User: How does a nanobody grip a surface where charged and polar side chains, content in water, surround a few greasy ones? That is the problem at this site on indole-3-glycerol phosphate synthase from Flavobacteriales.

Target: MNILDKIIYEKQKEVSKNRILYPIQKLEKSILFNRKSLSLVRSIEKSCAGIIAEFKRKSPSKGIINDAISMEKVVKDYEEAGASGISILTDYSFFSGKNENLTKTRSIVSIPLLRKDFIIDEYQIIESKSIGSDVILLIAEILSKKKIKDFASLAKSLDLEVIIEIHCEKEIEKLTENSDIIGINNRNLRTFLVDFKNCSKLVSKVPKNYMKIAESGITDVESILHLQKKGFQGFLIGENFMKDKDPGKSCRNMIKALKSHENKNHNEI

Starting nanobody: QVQLVESGGALVQPGGSLRLSCAASGFDFSIAVMRWYRQAPGKEREWVAGMITGVDVPSYEDSVKGRFTISRDDARNTVYLQMNSLKPEDTAVYYCNVFLKGDYWGQGTQVTVSS

The predicted pose of the binder on its target:
């Protein structure tokens, strides 16, 4: 059983347990359930680079990245740095994340929050709304076209934006009209190998009307500028910031550098 | 119209305690994202503590963890900031904030920590 299959197996057990402990009726009573979501699409459109800054303590591929630093400090610093949104891992077993981390972040920042998790059941979409998320992630590698269509429709009905994550050309057929953002991931979820050519290869094959973000393996301004020229509007960055003793400063330095390049080489009106 | 009125600011000695209050009106307090900020002279306003009034998951800036406690009284539509073990660097104007379609601020209350 590869690591992705293990993650999905454990997620099925988590959902089954949580459905008993926190039935949908209880989730729908959450004060946050009726909150009007913030738009990540609009936030990215207003920025020069659309940085989605990720809080991630641990990953299956790297083990512990940073387990000492305060989440509250990091997420506030990400907002102050000018991030367009914040990605919060909520998977406990493999990422040491919690739903509570997203809800706490909601109380700290005023920018869009992406729930970074493995959605396999409608329960999790309702749960995402109940904990204060603005955006959910649907991974095309683990979901059928029909599931993506049904889940995206449900998410939109709950005032959530939807990122569809793809890794290869054949997954493009799984995109739907309810896809707000298309994420192209450089990391193979089964091998953890990062292929930087993957984003460049796939981006030209995604219809131009979709907002596109690049994920995994983004470490420097030069790579971001290259990907912007290929048609990416946003960039999800976690490990590169989190490996630093001061993730907020790392994020701020990158955004400052990107703004400096935009002022010099402006391609927008 | 959204109104936030802070009170309880005072001059105190280092190590002392204060409780700030924020009386809120003009919005649904039961689902509000309520926050405390502070601004020292010549500095940017900085976040101190936050809570979602319907959810018991408060959050704190690192330098105040263990010393400050945010709480609420739903019957009075009031948010509190209990400040213990006060230090000179806590000297600032303290603002109550609610985020709805944007940020709304109170007038602020002055806290001064000095010998």

Advisor: It has to cover the greasy groups while finding partners for the polar ones it buries. The site spans helical stretches around target E72 and S107, plus loops bearing L32, L38 and S110. Numbering is sequential along each chain, not by an antibody scheme. All structures and binding effects here are computed, not measured.

User: The first trial changes binder I to H at position 31 and R to A at 35, both in CDR1. Is that a predicted upgrade or downgrade?

Advisor: A large downgrade, with no reliable pose. Binder I31 lies against the target's own I31, while binder R35 hydrogen-bonds to target S110 and the backbone of S107 and V109. Histidine is more polar than isoleucine, and alanine cannot make those bonds, so either could be responsible.

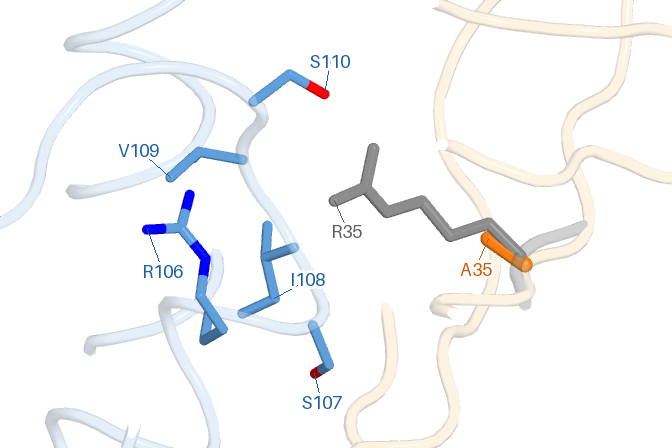
R to A at 35, overlaid on the earlier pose near target S107, V109 and S110, with the old side chain gray, the new orange and target residues blue. Here and below, any dashes link polar atoms that lie close in one sampled model; a bond that most other predictions lack is treated as absent in the text.

User: Say whether S to R at position 30, in CDR1, raises predicted binding.

Advisor: It doesn't; it lowers it sharply, and the model finds no convincing pose. The serine only grazes target I31, so the contacts offer little explanation.

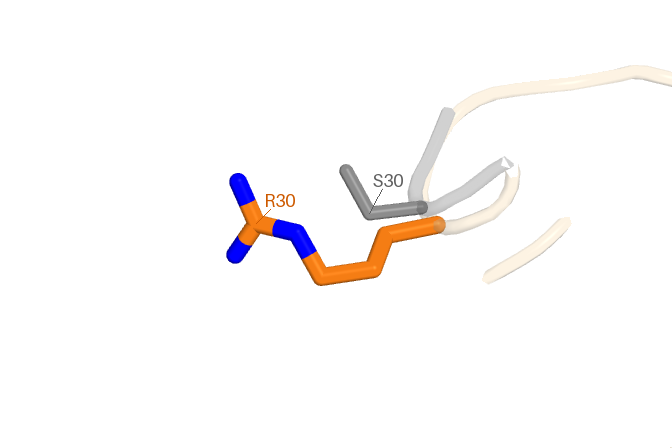
S to R at 30, overlaid on the earlier pose, with no target residue close enough to draw.

User: Classify the predicted effect of F to L at position 99, in CDR3: enhancing, neutral or detrimental?

Advisor: Detrimental. The phenylalanine rests on target L38 and S110, whereas the variant's placement is uncertain. In this design, the smaller leucine may cover that patch less well.

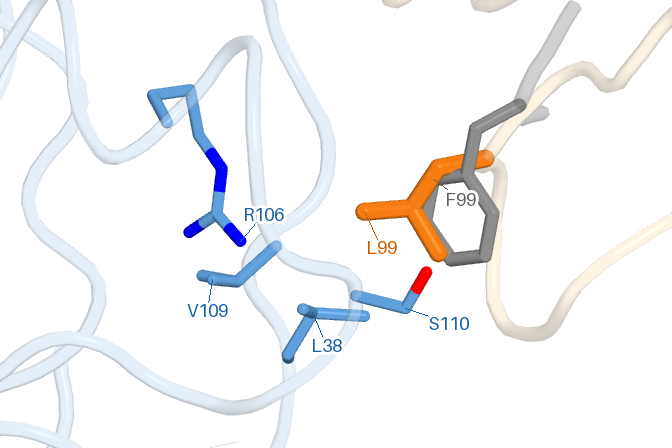
F to L at 99, near target L38, V109 and S110.

User: Is predicted binding diminished by R to N at position 35 with I to Y at 52, in CDR2?

Advisor: Yes, greatly, and no dependable pose emerges. Asparagine probably falls short of arginine's hydrogen-bond partners, and tyrosine may crowd the spot where binder I52 meets target L32, R106 and S107. Their effects cannot be separated.

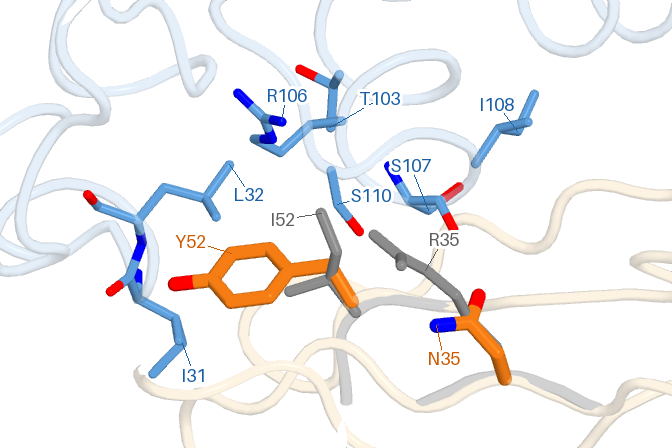
I to Y at 52 and R to N at 35, overlaid on the earlier pose near target L32, R106, S107 and S110.

User: With I to L at position 31, G to L at 54, V to M at 57 and S to F at 59, is binding predicted to be tighter than for the running best?

Advisor: No; it is predicted to be far weaker, with no trustworthy pose. Binder I31 and G54 sit by target I31, and V57 lies on target E100 and K104. Binder S59 touches target I108 and hydrogen-bonds to S107, a bond phenylalanine cannot make. Added bulk across CDR2 is also a plausible cause. The starting design remains the running best.

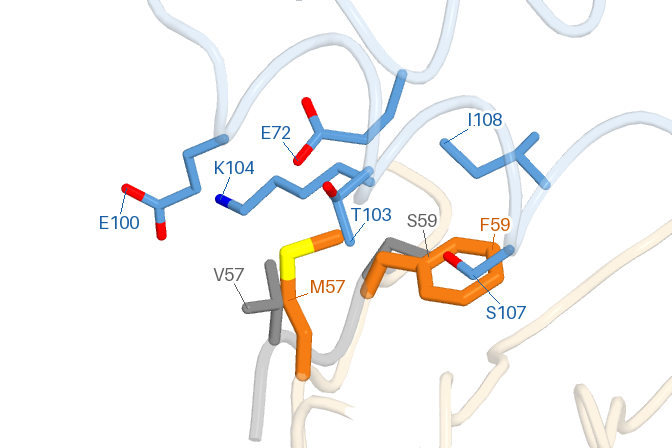
S to F at 59 and V to M at 57, overlaid on the earlier pose near target E100, K104, S107 and I108.

User: Take V to I at position 33, V to L at 55, F to L at 99 and K to N at 101. A predicted upgrade or downgrade?

Advisor: An upgrade, and all four carry forward. In CDR1, I33 adds target R106 to the valine's contact with S107. In CDR2, L55 reaches target I31 as well as L32, as suits a longer greasy side chain. Binder L99 keeps target S110 but loses L38, and position 101 makes no lasting contact before or after. Elsewhere, binder D103 gains a hydrogen bond to target S110, while binder R35 loses its bond to the S107 backbone. No single change earns the credit, but leucine at 99, unfavorable alone, is evidently acceptable in this company.

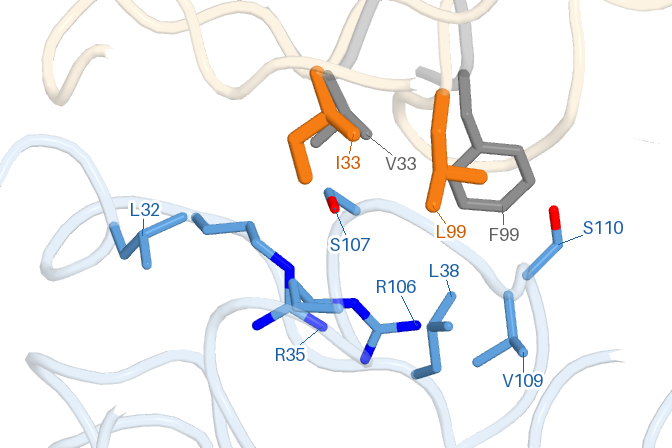
V to I at 33 and F to L at 99, near target L38, R106, S107 and S110.

User: Does P to T at position 58, in CDR2, raise predicted binding?

Advisor: It does, by a lot, and it joins the running best. Both residues merely brush target K104, but neighboring binder S59 now rests against that lysine, while binder I33 loses contact with target S107. Removing proline's ring may let the backbone settle more comfortably.

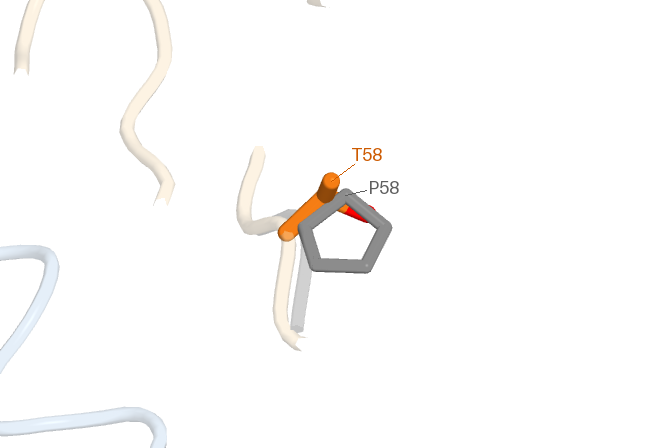
P to T at 58, with no target residue close enough to draw.

User: How would you classify the predicted effect of I to L at position 31, M to Y at 51, L to Y at 100 and D to T at 103?

Advisor: Detrimental. Leucine at 31 only skims target I31, tyrosine at 100 loses a faint contact with target L38, and threonine at 103 gives up the hydrogen bond to target S110. Position 51 stays marginal beside target S107. Binder I52 gains contact with target T103, which apparently cannot offset the combined losses.

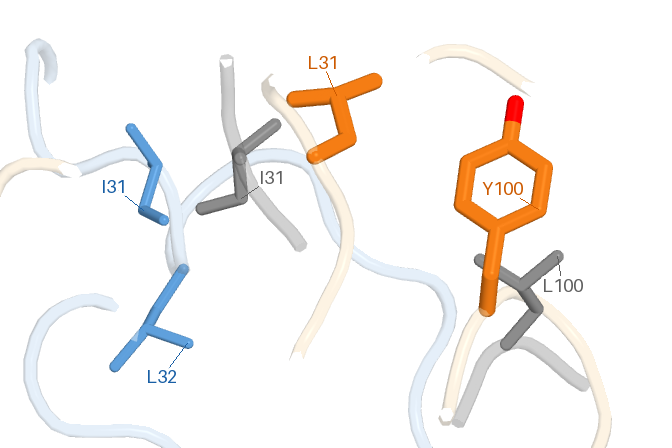
I to L at 31 and L to Y at 100, with target I31 and L32.

User: Does D to Y at position 103, in CDR3, diminish predicted binding?

Advisor: Yes, severely, leaving no credible pose. Aspartate's compact carboxylate accepts a hydrogen bond from target S110, and a large neutral ring probably cannot reproduce that geometry.

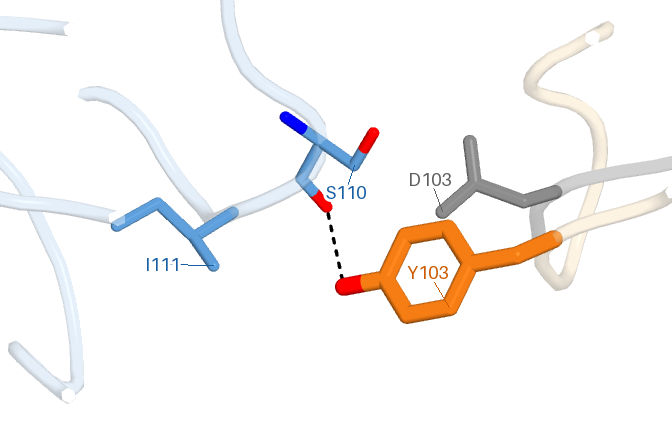
D to Y at 103, near target S110 and I111.

User: Is a variant with V to I at position 57 and L to S at 99 expected to bind more tightly than the running best?

Advisor: No; predicted binding is much weaker. Either residue at 57 lies on target T103, but serine at 99 hardly reaches target S110, which leucine covers. Binder R35 gains hydrogen bonds to the backbone of target R106 and S107, yet comes close to R106's positive charge. Lost packing and repulsion may outweigh the new bonds.

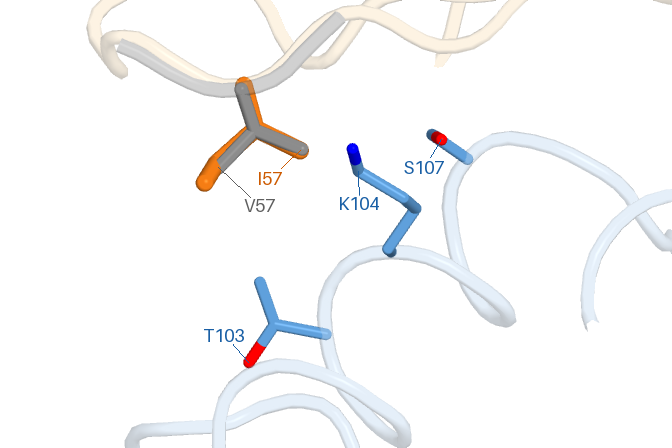
V to I at 57, near target T103, K104 and S107.

User: Is S to R at position 30 with A to G at 32, both in CDR1, a predicted upgrade or downgrade?

Advisor: An upgrade, and both are kept. Position 30 still just grazes target I31, and position 32 has no stable contact either way, so the contacts don't explain it. Arginine at 30 fares badly in the starting design; the neighboring glycine's flexibility or the intervening changes may account for the difference.

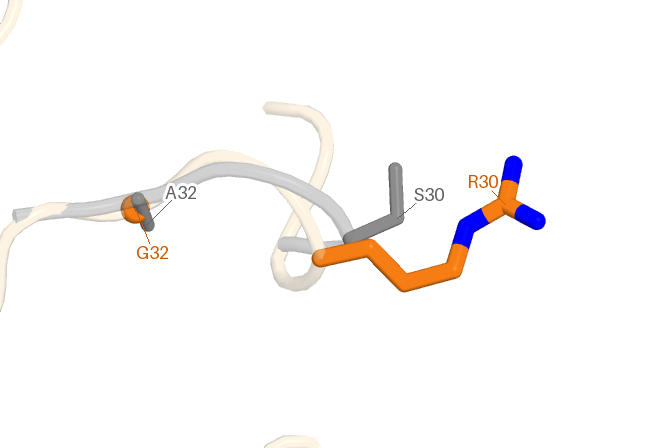
S to R at 30 and A to G at 32, with no target residue close enough to draw.

User: Say whether G to R at position 50, in CDR2, raises predicted binding.

Advisor: It doesn't; it lowers it steeply, and the pose becomes unreliable. The glycine lightly touches target S107. There is probably no room for a long side chain, and target K104 and R106 make positive charge an awkward addition.

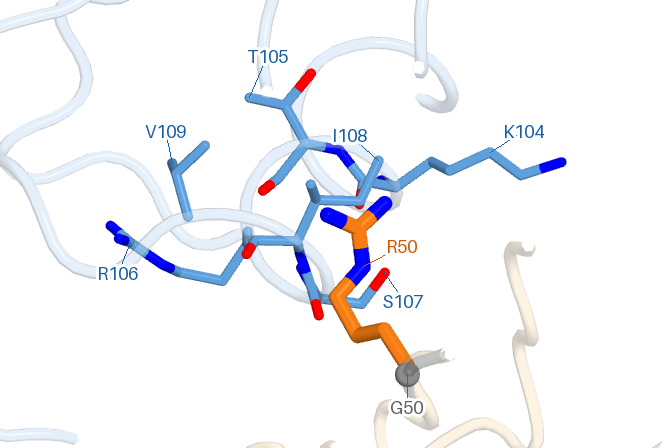
G to R at 50, overlaid on the earlier pose near target K104, R106 and S107.

User: Is S to Y at position 59 with N to Y at 101 predicted to be enhancing, neutral or detrimental?

Advisor: Strongly detrimental, without a settled pose. Binder S59 fits against target K104 and I108 while bonding to S107, whereas N101 only brushes target K36 and L38. As with phenylalanine, a ring at 59 may be too large, though neither is tried alone.

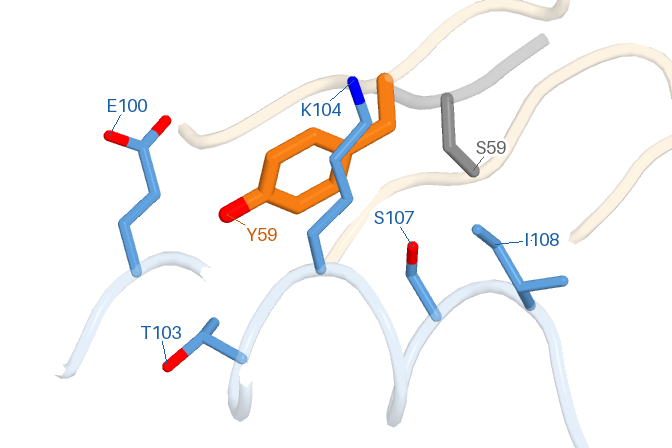
S to Y at 59, overlaid on the earlier pose near target K104, S107 and I108.

User: Is predicted binding diminished by I to V at position 31?

Advisor: No, it is about the same, and the running best stands. Valine, branched like isoleucine, still meets target I31. Binder S59 loses its contact with target K104 at no evident cost.

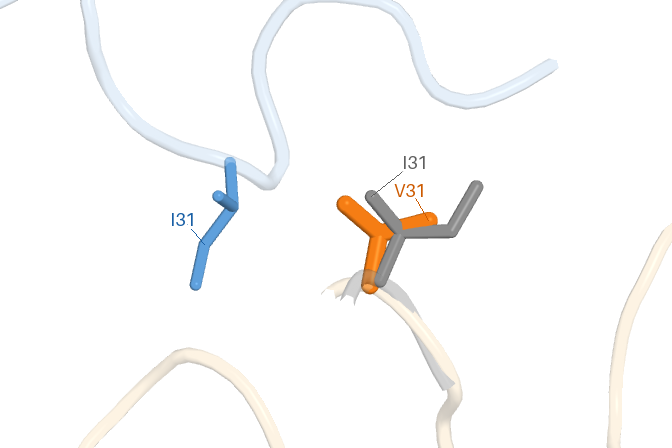
I to V at 31, beside target I31.

User: With R to F at position 35 and D to Y at 103, is binding expected to be tighter than for the running best?

Advisor: No; it is predicted to be far weaker, with no clear pose. Binder R35 lies on target S107 and hydrogen-bonds to S110 and the backbone of I108 and V109, and binder D103 also bonds to S110. Phenylalanine cannot supply such bonds, but tyrosine at 103 is already very damaging alone.

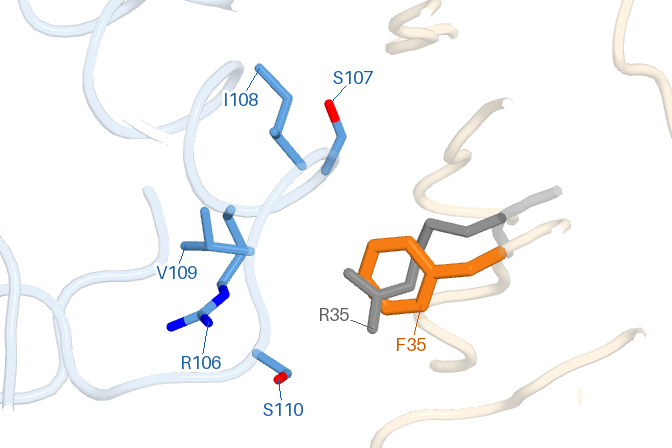
R to F at 35, near target S107, I108, V109 and S110.

User: Which design is best overall?

Advisor: The one from trial 11, with R30, G32, I33, L55, T58, L99 and N101. It has a confident modelled interface and is predicted to bind far better than the start.

Final nanobody: QVQLVESGGALVQPGGSLRLSCAASGFDFRIGIMRWYRQAPGKEREWVAGMITGLDVTSYEDSVKGRFTISRDDARNTVYLQMNSLKPEDTAVYYCNVLLNGDYWGQGTQVTVSS

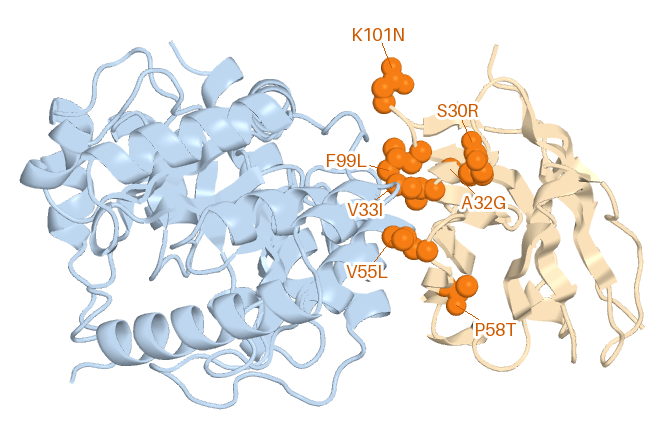
The whole final complex, with the target pale blue, the binder pale orange and side chains that differ from the start as orange spheres.

User: What does this target want from a binder?

Advisor: The predictions favor polar partners for target S107 through S110: binder R35 for the exposed backbone, D103 for S110 and a small S59 for S107. Around them, they favor aliphatic side chains, with isoleucine or valine at binder 31, and I33, I52 and L55 covering target I31, L32 and R106. Binder V57 and L99 rest on target T103 and S110, and threonine beats proline at 58.

The framework contributes too, though no trial tests it. Binder W47 lies on target E72, K76 and I108, binder E61 and K65 form salt bridges with target K76 and E72, and binder D62 bonds to target S70.

The predictions most clearly disfavor arginine at binder 50 and tyrosine at 103. Replacing binder R35, putting rings at 59 or shrinking 99 to serine also looks risky, although that evidence comes only from combined changes.